User: The target is the Mu-like prophage FluMu N-terminal domain-containing protein: MAARKKTTTETTEVTAPAARLTVTCLRPGGIRRAGRRWDEGETHLAPADLTPLDRARLEADPFFRVTEAPAPAASEG

The starting minibinder is: SEKDFEEIVKKVEEAIKNGEVKSNDDLIDAFALLLLEKYPDAIGVIVDAEAEFWDYIEKNKKSFSIREKIDIMKDILFKHFRKFLKRKAANQ

Backbone model:
Amino acid sequence: MAARKKTTTETTEVTAPAARLTVTCLRPGGIRRAGRRWDEGETHLAPADLTPLDRARLEADPFFRVTEAPAPAASEG
Amino acid sequence: SEKDFEEIVKKVEEAIKNGEVKSNDDLIDAFALLLLEKYPDAIGVIVDAEAEFWDYIEKNKKSFSIREKIDIMKDILFKHFRKFLKRKAANQ
Repeated sequence: MAARKKTTTETTEVTAPAARLTVTCLRPGGIRRAGRRWDEGETHLAPADLTPLDRARLEADPFFRVTEAPAPAASEG
Repeated sequence: SEKDFEEIVKKVEEAIKNGEVKSNDDLIDAFALLLLEKYPDAIGVIVDAEAEFWDYIEKNKKSFSIREKIDIMKDILFKHFRKFLKRKAANQ
């Protein structure tokens, strides 16, 4: 019985079944929008981390791309 | 309409008196929520107004009172809102 007393159980993907958002800020140097400061690049969030209003504001902003990965249980072709 | 906009400003002022607006972000959010309640398709107006508001505040080196910030945001938002109404009418 290979002991599983390691601090890390198996993989880091155990808690990733929920849908995820990637918010990409395209502005060099970052920008403040929708209630917070965003650095240039990708920020990974759960969908619940943004209110519907804040998400809509980012989706409508030309400096931002918002991409949602589907929940793992809802895969289709 | 301009009357709807005056009502929105009044509600923002009430939110401030109730302690619900404490930051620039809160002020922007209050205007956004109330405008979109009446005009759900005006999200672009909010995005444009927020961008201009931050640019104005950051460019000016003075500290604005809450009353001054309300007036600044009101003027910026109304400007974009009028353009929105004009474009909406032209598309109908």

Where do they meet?

Reply: The target offers strand residues R32, R33 and R36, loop residues A34, G35 and D61, and helical L53, A56, R57 and A60. Binder helices 2 and 3 face this patch, pairing acidic side chains with its arginines and laying hydrophobic ones against its helix. All structures and binding outcomes here are computed, not measured.

User: Where does I28Y+A51W stand against the start, our first parent sequence?

Reply: Far behind in predicted binding. Binder I28 in helix 2 grazes target R57, and A51 in helix 3 grazes target R33. With aromatics there, no reliable complex emerges, perhaps because one or both lack room.

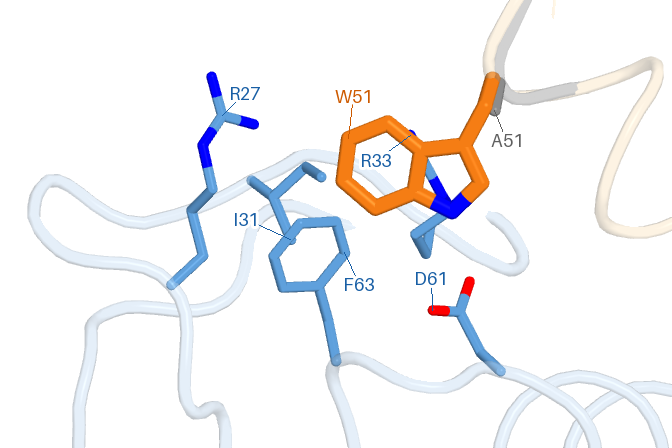
A51W overlaid on the parent's pose near target R33 and D61, with the old side chain gray, the new orange and target residues blue. Here and below, any dashes link polar atoms that lie close in one sampled model; the text follows the consensus of the predictions, so the two can differ.

User: Would D25T+D29R+L33W leave us with a stronger binder or a weaker one?

Reply: A much weaker one, as modelled, with no dependable pose. These helix 2 edits remove the salt bridges from D25 to target R32 and D29 to target R57, and add bulk beside target L53. The new arginine may also repel target R57.

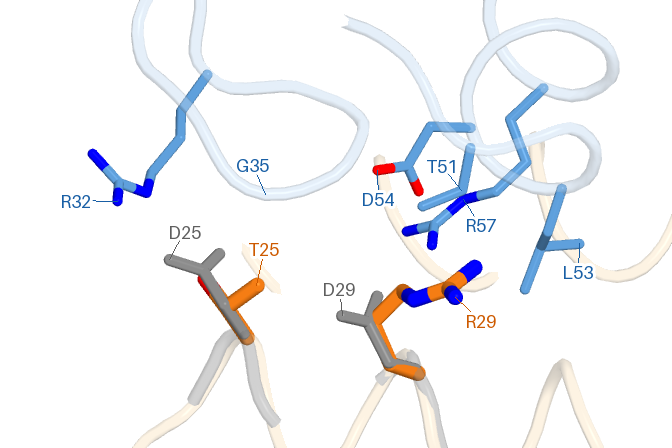
D29R and D25T overlaid on the parent's pose near target R32, D54 and R57.

User: With A32G+I57A+L77F, would the binder hold more firmly?

Reply: No, about as firmly, by prediction. Binder A32 in helix 2 loses a faint touch on target L53, and positions 57 and 77 make no lasting contact either way. The parent sequence stays.

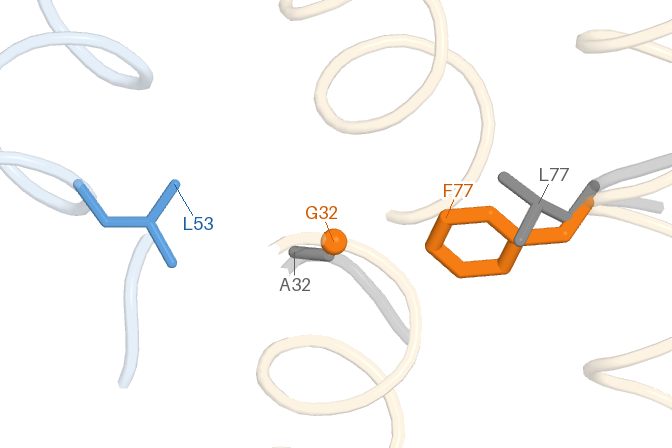
A32G and L77F, with target L53.

User: If we swap in D25P+D29K+I43M, does the hold change?

Reply: Yes, the predicted hold falls sharply, and no clear pose forms. Both aspartate bridges go again, proline may disturb helix 2, and methionine replaces an isoleucine resting on target A56, R57 and A60. Any of these could contribute.

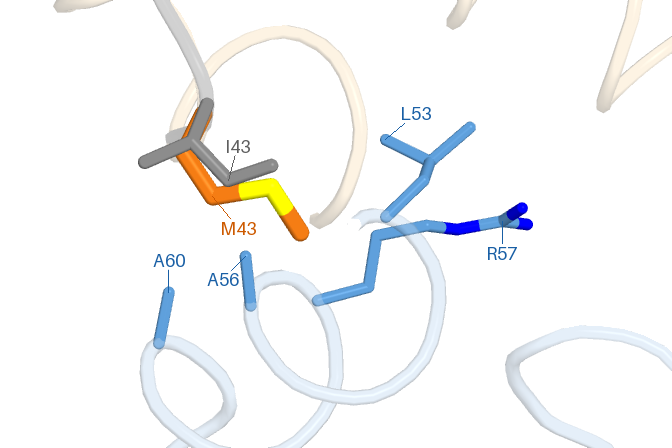
I43M overlaid on the parent's pose near target A56, R57 and A60.

User: How does I28L+L33I+V47H compare with the parent sequence?

Reply: It is predicted to trail badly, with no settled pose. Binder V47 in helix 3 nestles against target R57, A60 and D61, where a larger, polar histidine may fit poorly. The other edits look milder, but their effects aren't separated here.

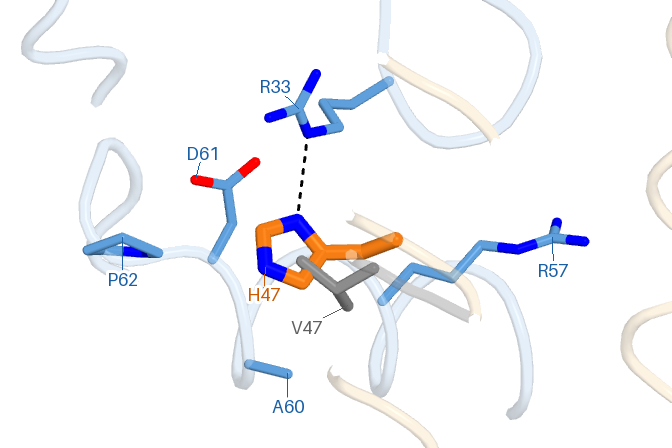
V47H, with target R57, A60 and D61.

User: Would E50Q help or hurt?

Reply: It hurts predicted binding greatly. Binder E50 in helix 3 lies against target R33, hydrogen-bonds to the A34 backbone and forms a salt bridge with R57. Glutamine has nearly the same shape yet yields no reliable pose, suggesting the charge matters.

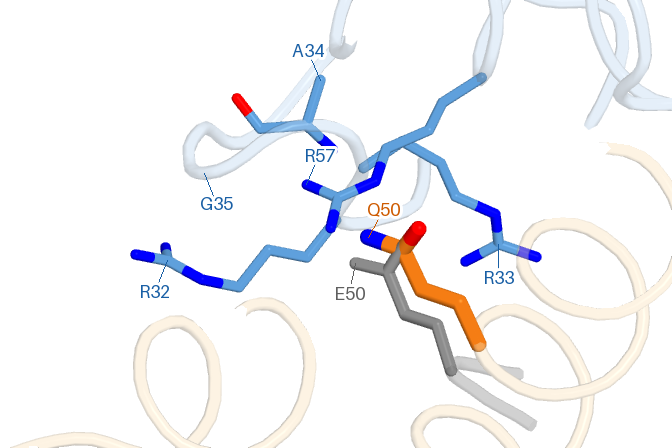
E50Q, with target R33, A34 and R57.

User: Would D29N+L36H+S63N give a firmer grip?

Reply: Yes, a firmer predicted grip, so this candidate becomes the parent sequence. Binder N29 trades the salt bridge with target R57 for a hydrogen bond and no longer puts a negative charge beside target D54. H36 packs against target L53, which leucine only brushed, while loop residue 63 makes no stable contact.

Binder D25 also gains packing on target R32, and I43 loses it on target R57 and A60. Less repulsion and fuller packing are plausible causes, but no edit earns sole credit.

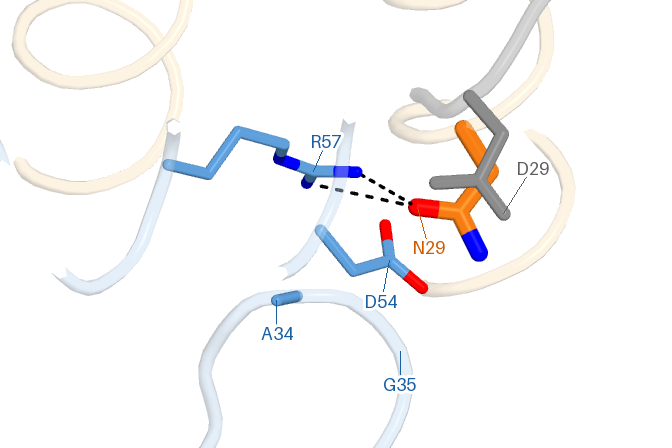
D29N, with target D54 and R57.

User: Does I70M make any difference?

Reply: Yes, the modelled hold improves, and the edit is kept. Neither side chain at this helix 4 position steadily touches the target, so contacts don't explain the gain.

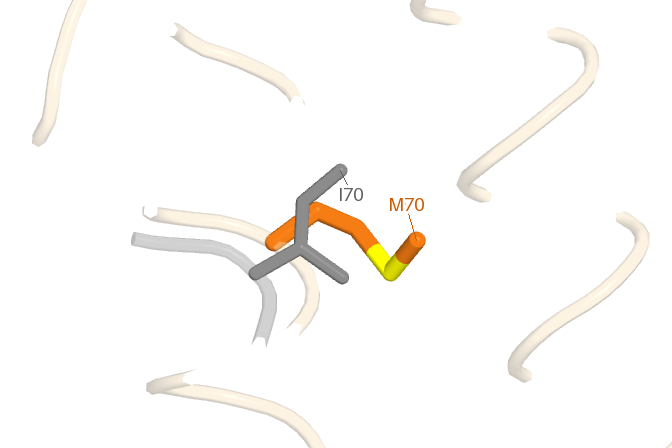
I70M, with no target residue close enough to show.

User: Where does E50Y rank?

Reply: Far below the parent sequence in computed binding, with no trustworthy pose. Tyrosine cannot form the salt bridge with target R57, and its ring may crowd target R33 and A34.

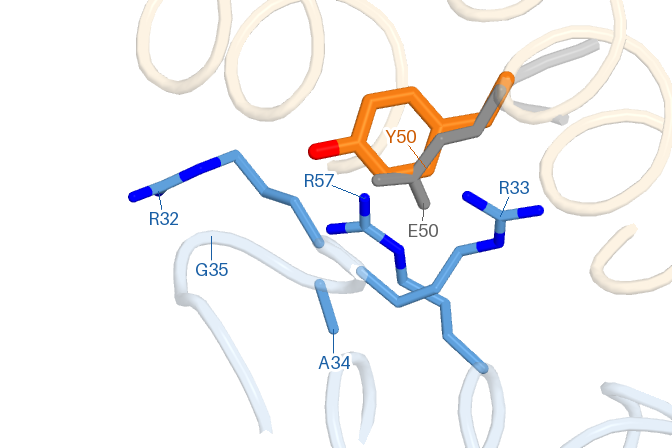
E50Y overlaid on the parent's pose near target R33, A34 and R57.

User: Is E2D+H80Y a step forward or back?

Reply: Forward in the predictions, making this candidate the parent sequence. These positions, in helices 1 and 4, have no consistent target contact before or after, leaving the improvement unexplained.

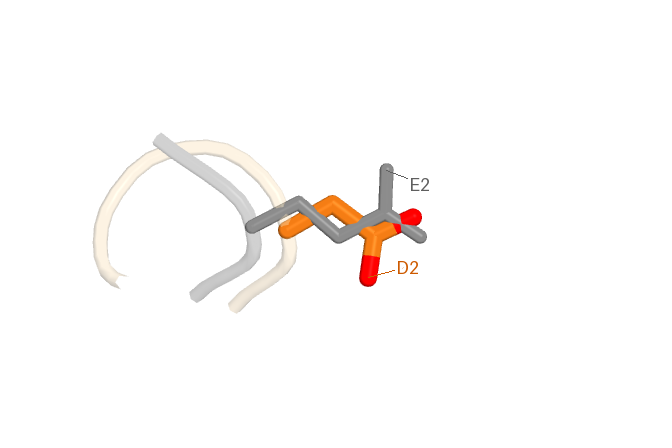
E2D, with no target residue in range.

User: Would E50M+W54F bind more tightly?

Reply: No, it is expected to bind far less tightly, and no convincing pose appears. Methionine removes the charge paired with target R57, while phenylalanine shrinks the ring that lies on target R32. Earlier E50 edits suggest the lost charge could suffice, so W54F can't be judged separately.

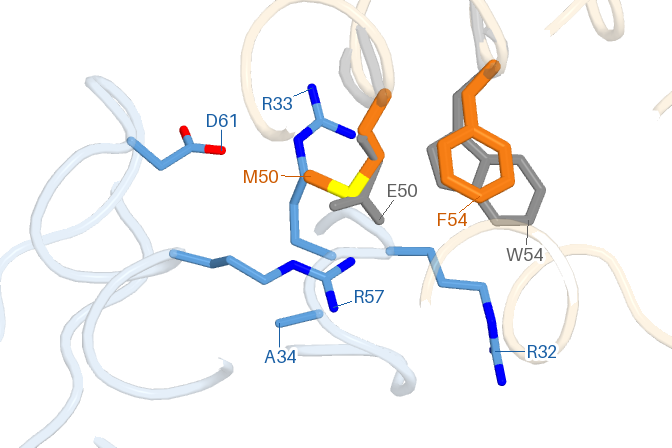
E50M and W54F overlaid on the parent's pose near target R32, R33 and R57.

User: Does L33I+I57L alter the hold?

Reply: Not really, as computed, so neither edit is kept. Binder L33 by now packs against target L53, and isoleucine does likewise. Binder position 57 still has no regular target contact.

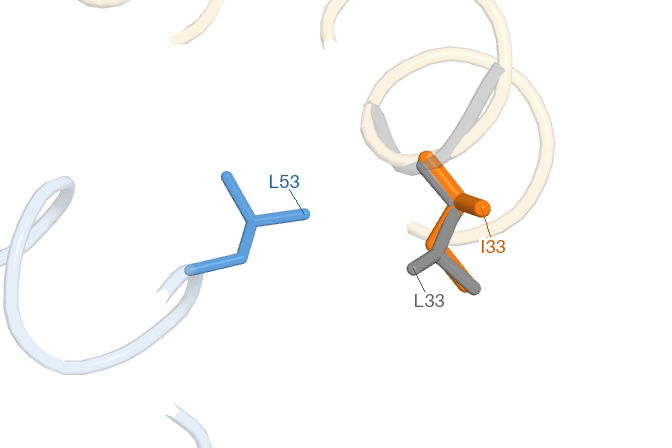
L33I, with target L53.

User: How does A30V+L33I+E37K place?

Reply: Level in predicted binding, and the parent sequence stands. Binder I33 only skims target L53 this time, and helix 2 positions 30 and 37 don't engage the target in either form.

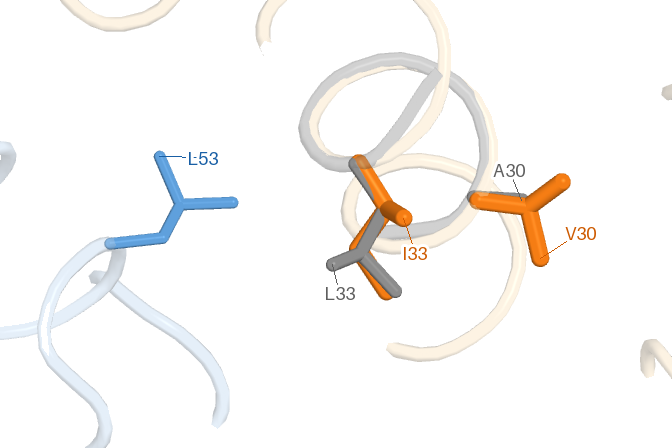
L33I and A30V, with target L53.

User: Would E50D improve or weaken binding?

Reply: It greatly weakens predicted binding. Aspartate keeps the salt bridge with target R57 but loses the R33 packing and the A34 backbone hydrogen bond. Being a carbon shorter, it apparently cannot reach them all, so charge alone seems insufficient.

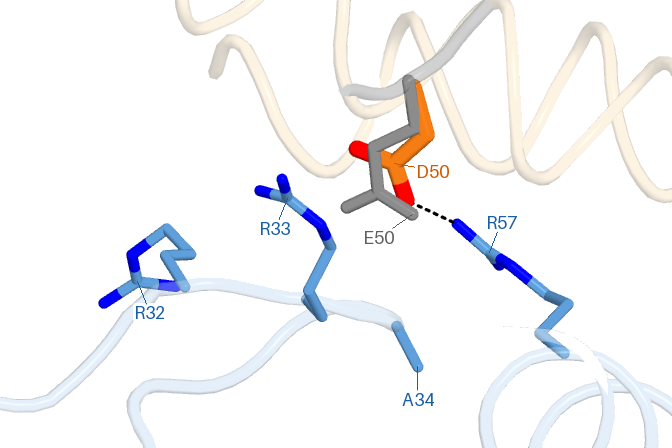
E50D, with target R33, A34 and R57.

User: Would the binder grip harder with D25E?

Reply: No, its modelled grip is much weaker. Glutamate retains the salt bridge with target R32 and the packing on G35, but no longer packs against R32. The extra length may spoil a close fit, though this small contact change hardly explains so large a drop.

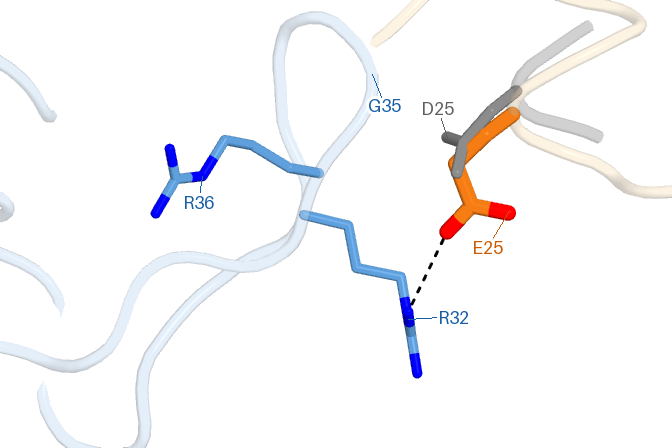
D25E, with target R32, G35 and R36.

User: Does swapping in A32K change anything?

Reply: Yes, predicted binding drops steeply, without a well-defined pose. Binder A32 lightly touches target L53 and R57. Glycine was tolerated earlier, so lysine probably brings too much bulk, or an unwelcome positive charge near the arginine.

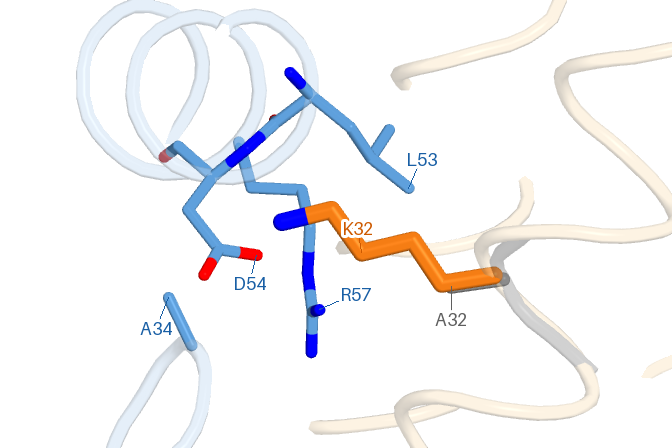
A32K overlaid on the parent's pose near target L53, D54 and R57.

User: Where does L33I alone stand?

Reply: Even with the parent sequence by prediction, so it isn't adopted. Both side chains pack against target L53. This suggests L33I was not what undermined I28L+L33I+V47H, although that candidate had a different parent.

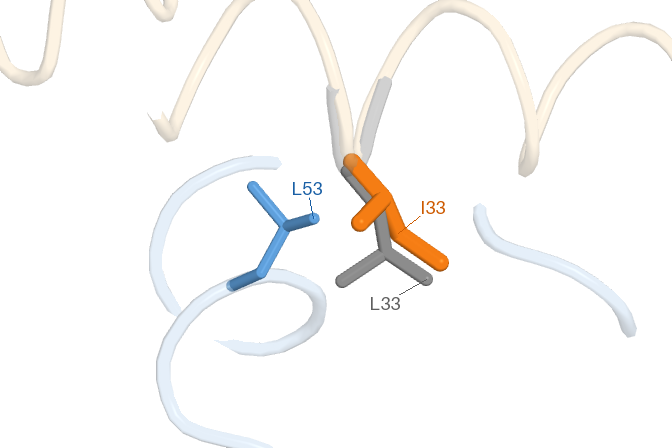
L33I beside target L53.

User: Does A32Y+I43L+V47I do better or worse?

Reply: Far worse in modelled binding, with no credible pose. Tyrosine adds bulk beside target L53 and R57, leucine reshapes the side chain on target A56, and isoleucine enlarges the one against target R57, A60 and D61. Crowding at binder position 32 would fit the A32K result, but the other edits may contribute.

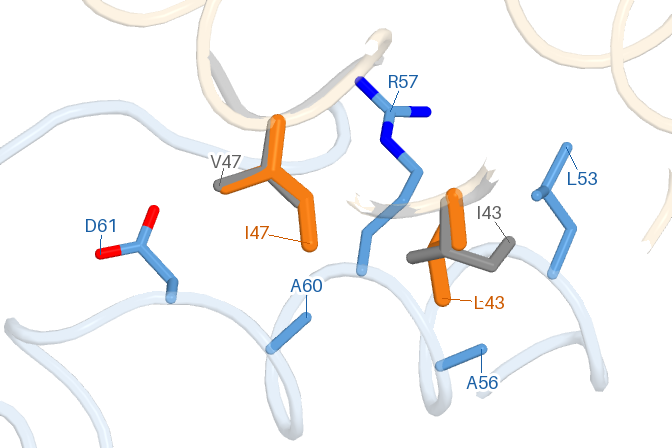
V47I and I43L overlaid on the parent's pose near target A56, R57, A60 and D61.

User: Which design is best overall?

Reply: The one carrying E2D+D29N+L36H+S63N+I70M+H80Y, predicted to bind far better than the start, with a confidently modelled interface: SDKDFEEIVKKVEEAIKNGEVKSNDDLINAFALLLHEKYPDAIGVIVDAEAEFWDYIEKNKKNFSIREKMDIMKDILFKYFRKFLKRKAANQ

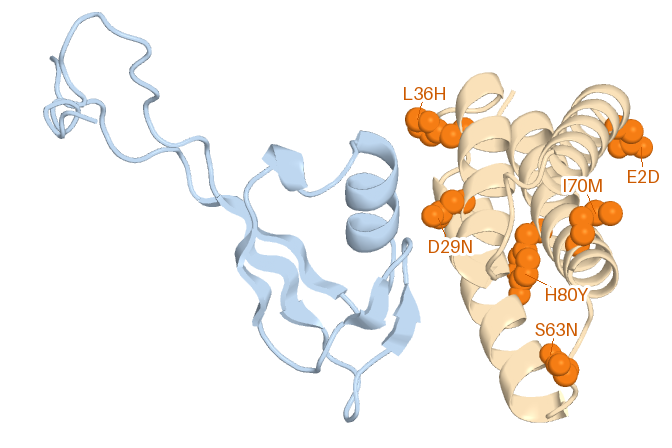
The final complex, with the target pale blue, the binder pale orange and changed side chains as orange spheres.

User: What does this target want from a binder?

Reply: The predictions favor precisely sized acids against its arginines. Binder E50 needs both charge and reach to engage target R33, A34 and R57, while D25 suits target R32 and G35 better than a longer glutamate. Neutral N29 beside target D54 and R57, and H36 on target L53, are favored as part of a joint edit.

Around these, the best design packs binder W54 on target R32, I43 on A56, I46 on R57, and V47 on R57, A60 and D61, though none was varied alone. Binder position 33 accepts leucine or isoleucine against target L53. M70 and the D2 and Y80 pair are favored for reasons the contacts don't reveal.

The predictions argue for keeping binder position 32 small and against replacing E50 or D25. Less certainly, since they appear only in combinations, they disfavor positive charge at binder position 29, larger side chains at 47, and aromatics at 28, 33 or 51.